# A minibinder for a putative pyridoxamine 5'-phosphate oxidase domain

The starting design was a 63-residue minibinder with a leading loop and two helices lying across the strands and loops of its target, a protein from Candidatus Glassbacteria containing a putative pyridoxamine 5'-phosphate oxidase domain. All structures and outcomes here were computed, and none was confirmed by experiment.

Target: METAKEINAMCKEVLAGAEWASIVTIDRGAPHLVATWGQYVTVYDDKTLLIPAGGYHRTAINLKSNPEMQLFAVSRKVKRPDGSIGQGCLIYGKGAVQTRGKFAGEIKKKYPWARGALVVKVKKVEIQL

Starting design: QSNLKVSFEENVADKKPFAKEAAEMIQFFKDALASGKLTPRQVANIEFQLRLNEKALEQLLKQ

Backbone model:
């Protein structure tokens, strides 16, 4: 299994082709799931993802209590080294919903309906398939 | 452990279709697990995602 301490080339390819991504935060000790469309996940740099936050109110509360989170993205378009089609990337990071600042500003320019940006500081990625 | 909580917070512009995406992801994960090509860690990660999406789909169908 391929791993990295930042968003690598395979993970970028998966994110670019992803239709769906799940986001897991901790809600009082239990996993809490939200989702986003793959096209909403912006790779700002190799350690930073930006996602428009329209809602995500529980997610924001969870991240204030425990910033640890996971994002799981799947692309059915990415070719694996063995020639098979479909790849997944599990991203571990620390997140926050920011309603102000440069990241929020960049997201609101692209998605005016967003109240802010879910900013993910990536710690590790694992290629799943 | 199976104390999984699932709640749905949509980005406001995209109210559709967690049910469709959950079903597609469930099938993708089942196919991956059936391949027999996954490491134990990959199996654990994908099984967790499968259970998340199954729980999500179950909750959506109750609405």
């Amino acid at each position: 299994m391929e791993t990295a301490k930042e968003i690598n080339a395979m993970c970028k390819e998966v994110l670019a082709g992803a239709e769906w991504a799940s986001i897991v935060t901790i809600d009082r000790g239990a996993p809490h799931l939200v989702a986003t469309w793959g096209q909403y996940v912006t790779v700002y740099d190799d350690k930073t993802l930006l996602i428009p936050a329209g809602g995500y109110h529980r997610t924001a509360i969870n991240l204030k209590s425990n910033p640890e989170m996971q994002l799981f993205a799947v692309s059915r378009k990415v070719k694996r080294p063995d020639g098979s089609i479909g790849q997944g990337c599990l991203i571990y990071g620390k997140g926050a919903v920011q309603t102000r600042g440069k990241f929020a500003g960049e997201i609101k320019k692209k998605y005016p309906w967003a109240r802010g940006a879910l900013v993910v500081k990536v710690k590790k990625v694992e290629i799943q398939l | 452990q199976s104390n999984l909580k699932v709640s749905f917070e949509e980005n406001v512009a995209d109210k559709k279709p967690f049910a469709k995406e959950a079903a597609e992801m469930i099938q993708f994960f089942k196919d991956a697990l059936a391949s027999g090509k996954l490491t134990p860690r990959q199996v654990a990660n994908i099984e967790f995602q499968l259970r998340l999406n199954e729980k999500a789909l179950e909750q959506l169908l109750k609405q």

In the binder's leading loop, Glu9 and Asn11 hydrogen-bonded to the target backbone around Tyr56. Helix 1 covered target Trp20, Trp37 and Val74, while helix 2 reached from target Pro31 past Phe72 to the end of the chain. Each trial altered the best design so far, called the parent. Changes always name binder residues.

## Helix 2 and the leading loop

Swapped into the starting design, Gln42→Ser was predicted to boost binding. Glutamine in helix 2 had touched target Met1 and Gln128 and hydrogen-bonded to the latter's backbone, whereas serine only grazed Gln128 and Leu129. Binder Leu38 now met target Leu129, but the contacts did not clearly explain the gain. Ser42 was carried forward.

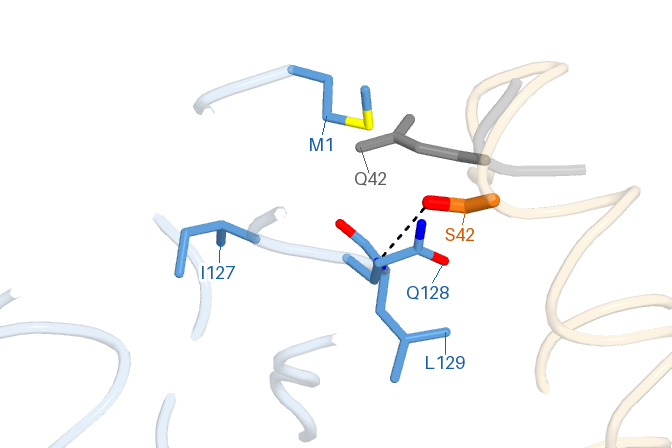
Gln42→Ser near target Met1, Gln128 and Leu129, with the old side chain gray, the new one orange and target residues blue. Throughout, dashed lines are the polar contacts of just the one model drawn; the text goes by what most predictions agree on, which may be fewer bonds.

With Asn11→Gln/Arg41→Gln, binding would probably be compromised. The longer loop residue kept its hydrogen bonds to the backbone of target Pro52 and Gly54 and added others. In helix 2, however, Gln41 lost arginine's salt bridge to target Glu126, a plausible cost, though neither change was tested alone.

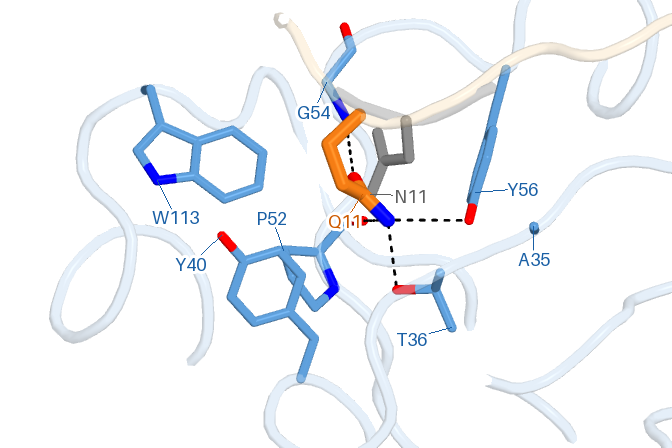
Asn11→Gln among target Thr36, Pro52, Gly54, Tyr56 and Trp113.

According to the model, Leu4→Met/Gln49→Phe likely enhanced binding. Met4 rested on target Pro31 as leucine had. In helix 2, Phe49 gave up a hydrogen bond to target Ser22 but covered Ser22, Val24, Phe72 and Leu90. This largely nonpolar patch seemed suited to a ring, although the credit belonged to the pair. Both changes were kept.

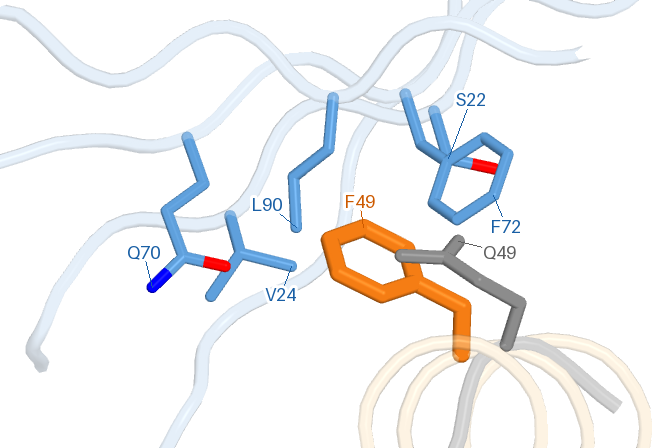
Gln49→Phe with target Ser22, Val24, Phe72 and Leu90.

## Helix 1 and its neighbors

Placed in the parent, Glu21→Gly/Ala22→Phe left predicted binding about the same. Glycine lost most of glutamate's contact with target Trp20 and Trp37, while Phe22 settled against Trp20 and Ala35. These helix 1 changes may have offset each other, or neither mattered much. The parent stayed.

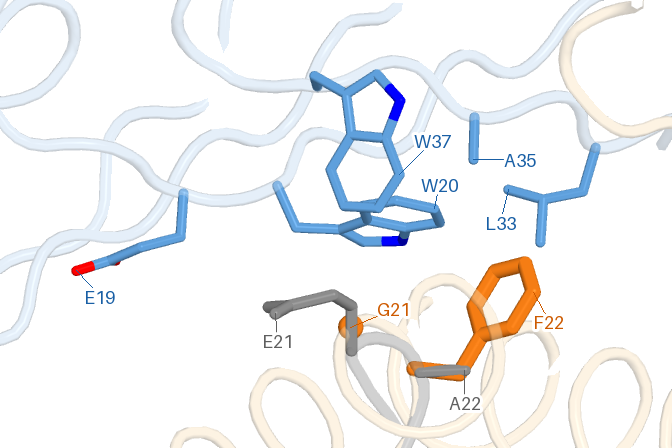
Glu21→Gly/Ala22→Phe near target Trp20, Ala35 and Trp37.

Had Phe29→Lys/Asn45→Gln been adopted, binding would probably have been severely compromised. The model could not place this binder reliably, so its new contacts were unknown. Phe29 had lain on target Phe72 and Val74, an unpromising site for a charge, and Asn45 had hydrogen-bonded to target Glu126 and Gln128. Either loss could have mattered.

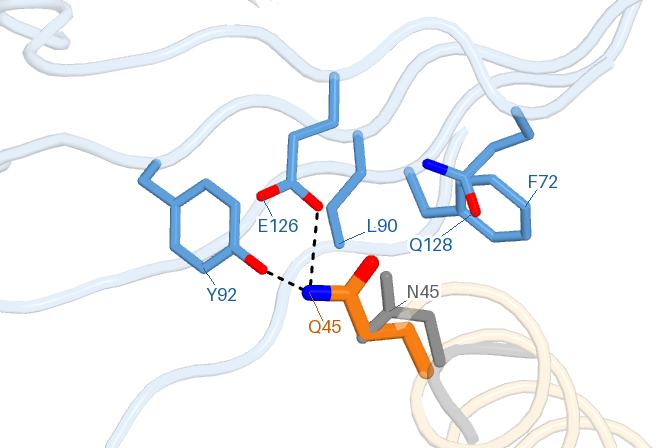
Asn45→Gln with target Leu90, Glu126 and Gln128.

The model indicated that Glu9→Ser/Leu38→Val likely diminished binding greatly. Glu9 had hydrogen-bonded to the backbone of target Tyr56, His57 and Arg58, but the shorter serine bonded to that of Ala35 instead. Between the helices, Val38 only skimmed target Leu129, which leucine had leaned on. Both positions may have needed the longer reach.

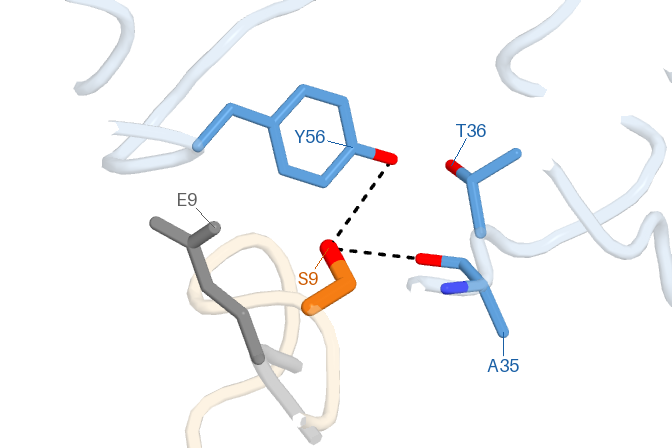
Glu9→Ser near target Ala35 and Tyr56, with the old binder laid onto the new pose.

Introduced into the parent, Phe28→Leu/Ala32→Asp impaired predicted binding. The ring in helix 1 had spanned target Val74, Arg76, Gly86, Gln87 and Leu129, of which leucine retained only Val74. Asp32 also set a charge against the nonpolar target Leu129. Either could account for the decline.

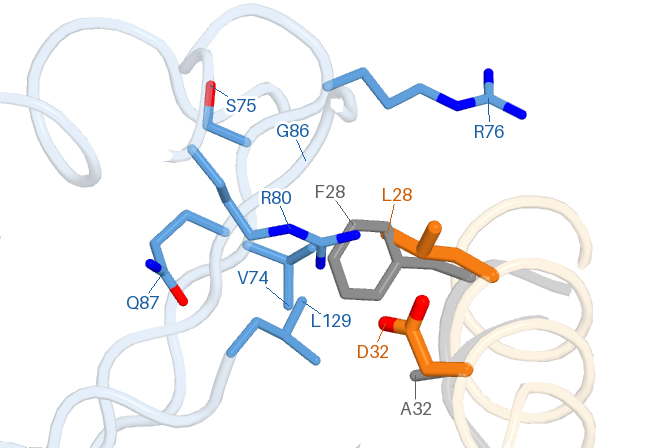
Phe28→Leu/Ala32→Asp with target Val74, Arg76, Gly86, Gln87 and Leu129.

With Glu21→His/Ser42→Gln, binding would probably be little altered. His21 stayed against target Trp20 and hydrogen-bonded to the backbone of Ala21 and Thr36, while the restored Gln42 bonded to that of target Ile127 and Gln128. The added bonds brought no net benefit, and Glu21 and Ser42 remained.

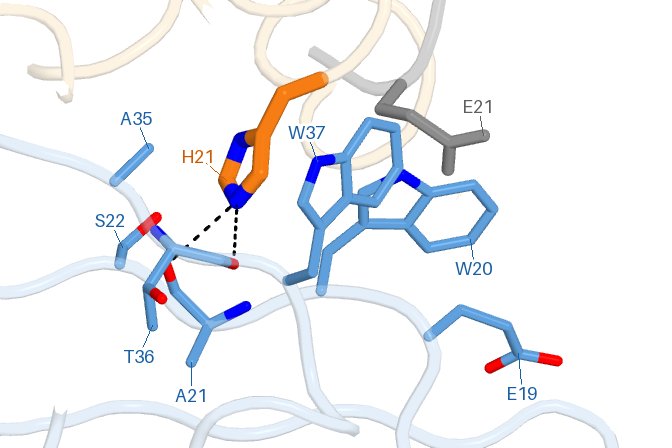
Glu21→His near target Trp20, Ala21 and Thr36.

By the model's account, Phe8→Tyr/Ser35→Glu likely strengthened binding. In the leading loop, Phe8 had only brushed target Leu33, whereas tyrosine lay against Trp20 and Ala35. In helix 1, Ser35 had lacked a regular partner, and glutamate formed a salt bridge with target Arg80. Either new interaction could have helped, and both changes entered the parent.

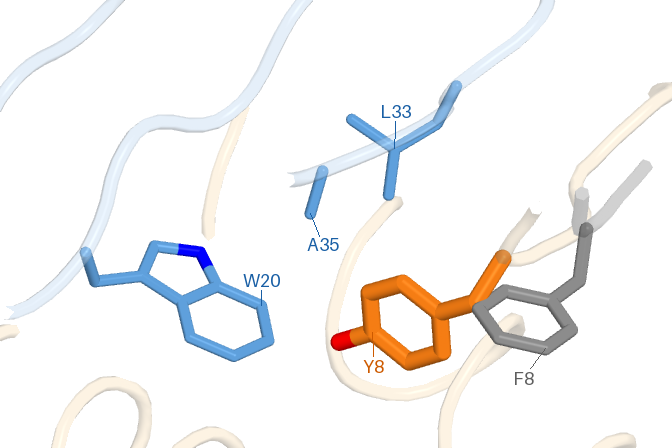
Phe8→Tyr with target Trp20, Leu33 and Ala35.

## Contacts along the target's strands and tail

Swapped in together, Phe18→Met/Asn45→Val sharply reduced predicted binding. Met18 in helix 1 kept contact with target Trp20 and Trp37 but lost Ala35 and Thr36. Val45 in helix 2 gained target Phe72, yet its hydrocarbon side chain could not replace asparagine's hydrogen bonds to Glu126 and Gln128, a possible source of the decline.

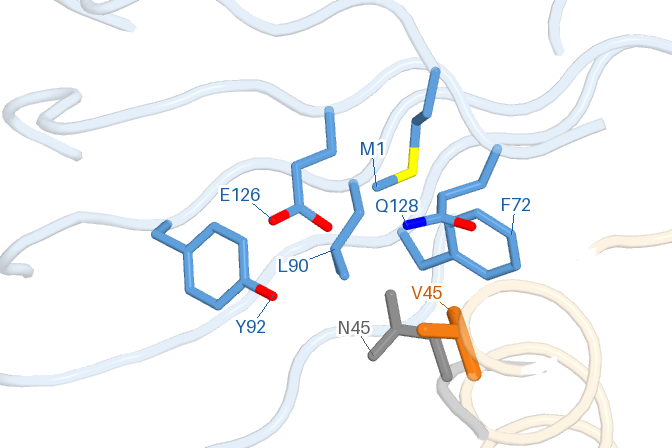
Asn45→Val among target Phe72, Leu90, Glu126 and Gln128.

If Pro17→Ala/Ala32→Leu were made, binding would probably be about the same. Ala17 still touched target Trp37, and Leu32 still touched target Leu129. Both helix 1 positions appeared to tolerate another nonpolar residue, but the pair was not retained.

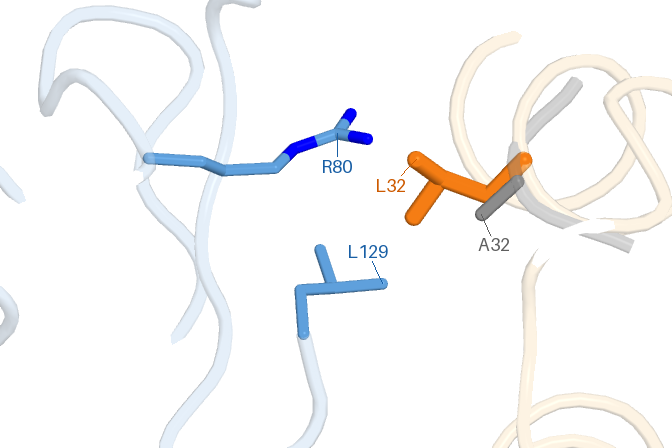
Ala32→Leu near target Arg80 and Leu129.

The model suggested that Glu24→Asp/Phe29→Tyr weakened binding. The shorter acid lost the salt bridge from helix 1 to target Arg76. Tyr29 kept target Phe72 but lost Val74, perhaps because its hydroxyl suited that nonpolar surface poorly. The two effects could not be separated.

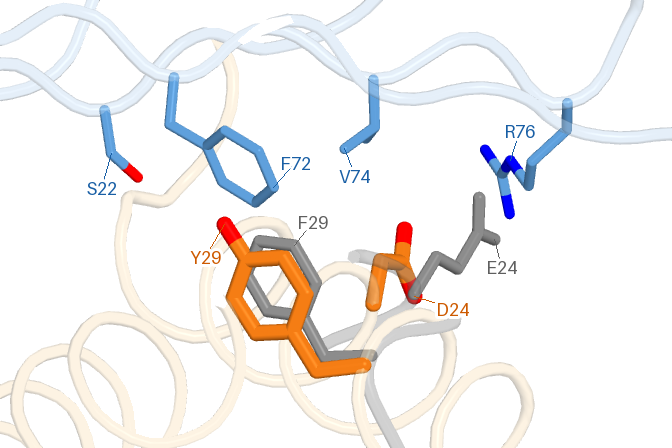
Glu24→Asp/Phe29→Tyr with target Phe72, Val74 and Arg76.

In the parent, Leu38→Val/Ser42→Pro caused a large fall in predicted binding. Val38 still reached target Leu129, but Pro42 lacked the hydrogen bond that serine by now made to the backbone of target Gln128. Proline may also have strained helix 2. Val38 had appeared in another strongly unfavorable pair, so it too was suspect.

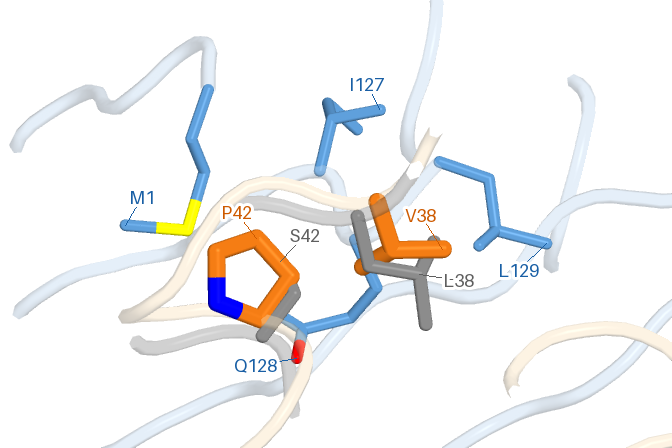
Leu38→Val/Ser42→Pro beside target Met1, Gln128 and Leu129.

With Phe18→Ile/Asn53→Phe, binding would probably suffer. Ile18 made no lasting contact with the target. In helix 2, Phe53 exchanged a hydrogen bond to target Ser22 for nonpolar contact with Ser22 and Leu33. The contacts did not establish which change was responsible.

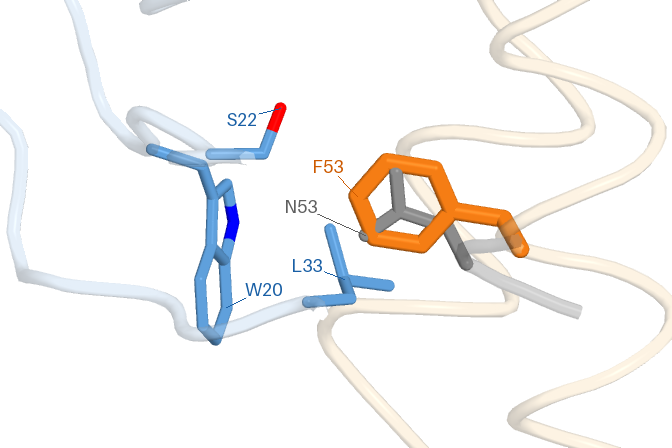
Asn53→Phe near target Trp20, Ser22 and Leu33.

According to the model, Ile46→Arg alone likely diminished binding greatly. Isoleucine in helix 2 had rested on target Phe72. Arginine kept that contact and hydrogen-bonded to the backbone of target Gln128, but brought its positive charge near target Arg80. Repulsion and the cost of burying a charge probably outweighed the new bond.

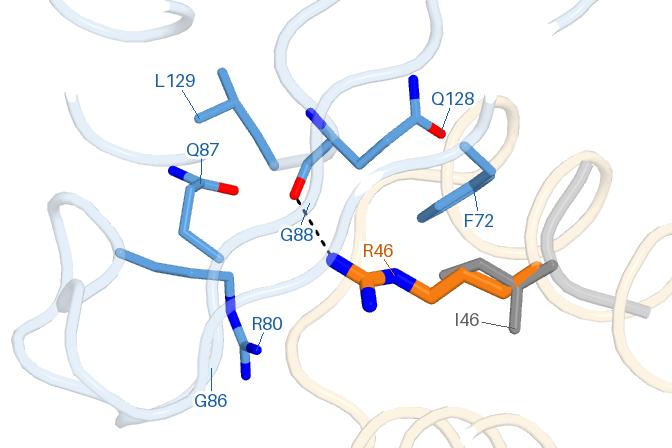
Ile46→Arg with target Phe72, Arg80 and Gln128.

Made on its own, Asn45→Ile lowered predicted binding. Like valine, isoleucine touched target Phe72, Leu90 and Gln128 but lost the hydrogen bonds to Glu126 and Gln128. Since glutamine had also appeared in an unfavorable pair, the site seemed to favor asparagine's particular length as well as its polarity.

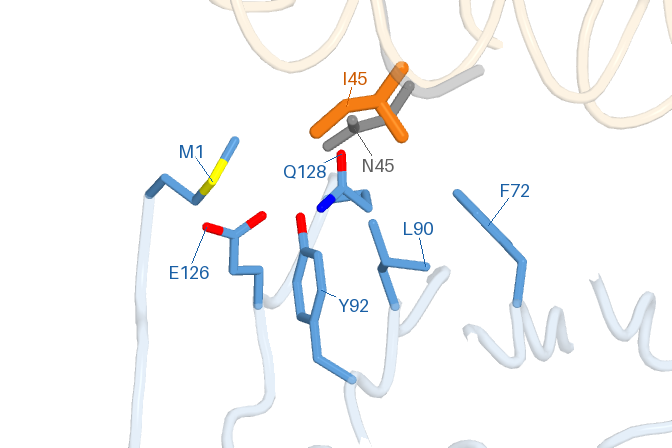
Asn45→Ile among target Phe72, Leu90, Glu126 and Gln128.

## The surface around target Trp20 and Leu33

If Phe18→Glu/Glu21→Asp were made, binding would probably be essentially untouched. Glu18 lost all regular target contact. Asp21 still lay against target Trp20 and Trp37, shedding both a salt bridge to Arg76 and a repulsive approach to Glu19. Phe18 thus seemed dispensable despite its broad contact, suggesting that its partner changes explained much of the earlier losses. The parent stayed.

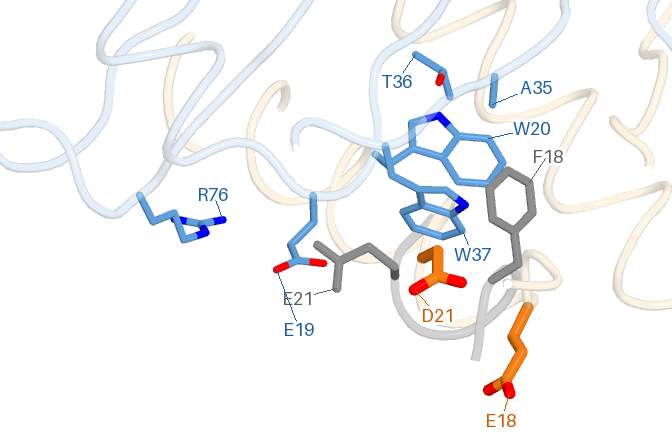
Phe18→Glu/Glu21→Asp near target Glu19, Trp20, Trp37 and Arg76.

The model indicated that Ala56→Gly likely had little effect on binding. Alanine in helix 2 had only grazed target Leu33, so removing its methyl group sacrificed little. The change was not kept.

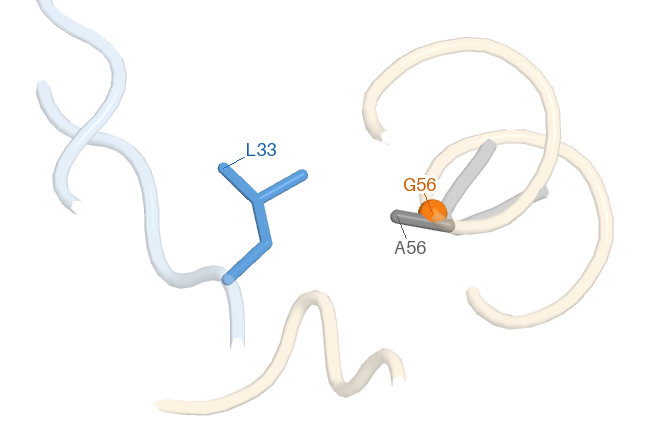
Ala56→Gly beside target Leu33.

## What the target favors

The best design carried Leu4→Met/Phe8→Tyr/Ser35→Glu/Gln42→Ser/Gln49→Phe. It was predicted to bind far better than the start, with a confidently modelled interface.

Final design: QSNMKVSYEENVADKKPFAKEAAEMIQFFKDALAEGKLTPRSVANIEFFLRLNEKALEQLLKQ

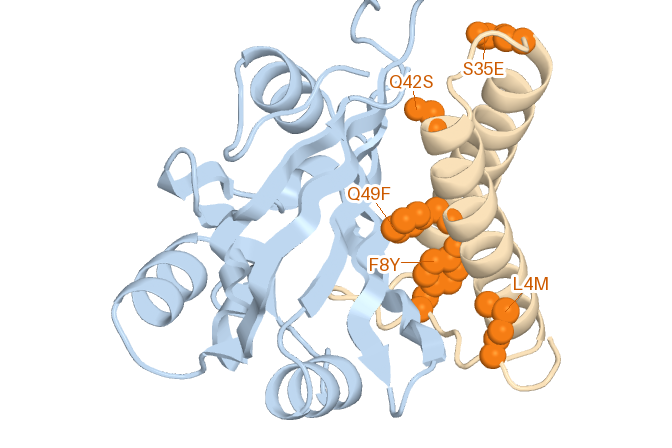
The final complex, with the target pale blue, the binder pale orange and side chains that differ from the start as orange spheres.

The predictions favored a nonpolar center, with binder Phe28, Phe29, Ile46 and Phe49 covering target Val24, Phe72, Val74 and Leu90, and binder Leu38 against target Leu129. Around it, they favored polar side chains of the proper reach: Asn45 for target Glu126 and Gln128, Arg41 for target Glu126, Glu24 and Glu35 for target Arg76 and Arg80, and Glu9 and Asn11 for the backbone around target Tyr56. The best design also placed Tyr8 on target Trp20 and a small serine at binder position 42. Only the preferences at 42, 45 and 46 rested on single changes, so the others were less certain.

Binder positions 17, 18, 21, 22 and 56 appeared tolerant. The predictions argued most directly against arginine at 46 and a branched hydrocarbon at 45 and, on paired evidence, against charges at 29 or 32, valine at 38 and proline at 42.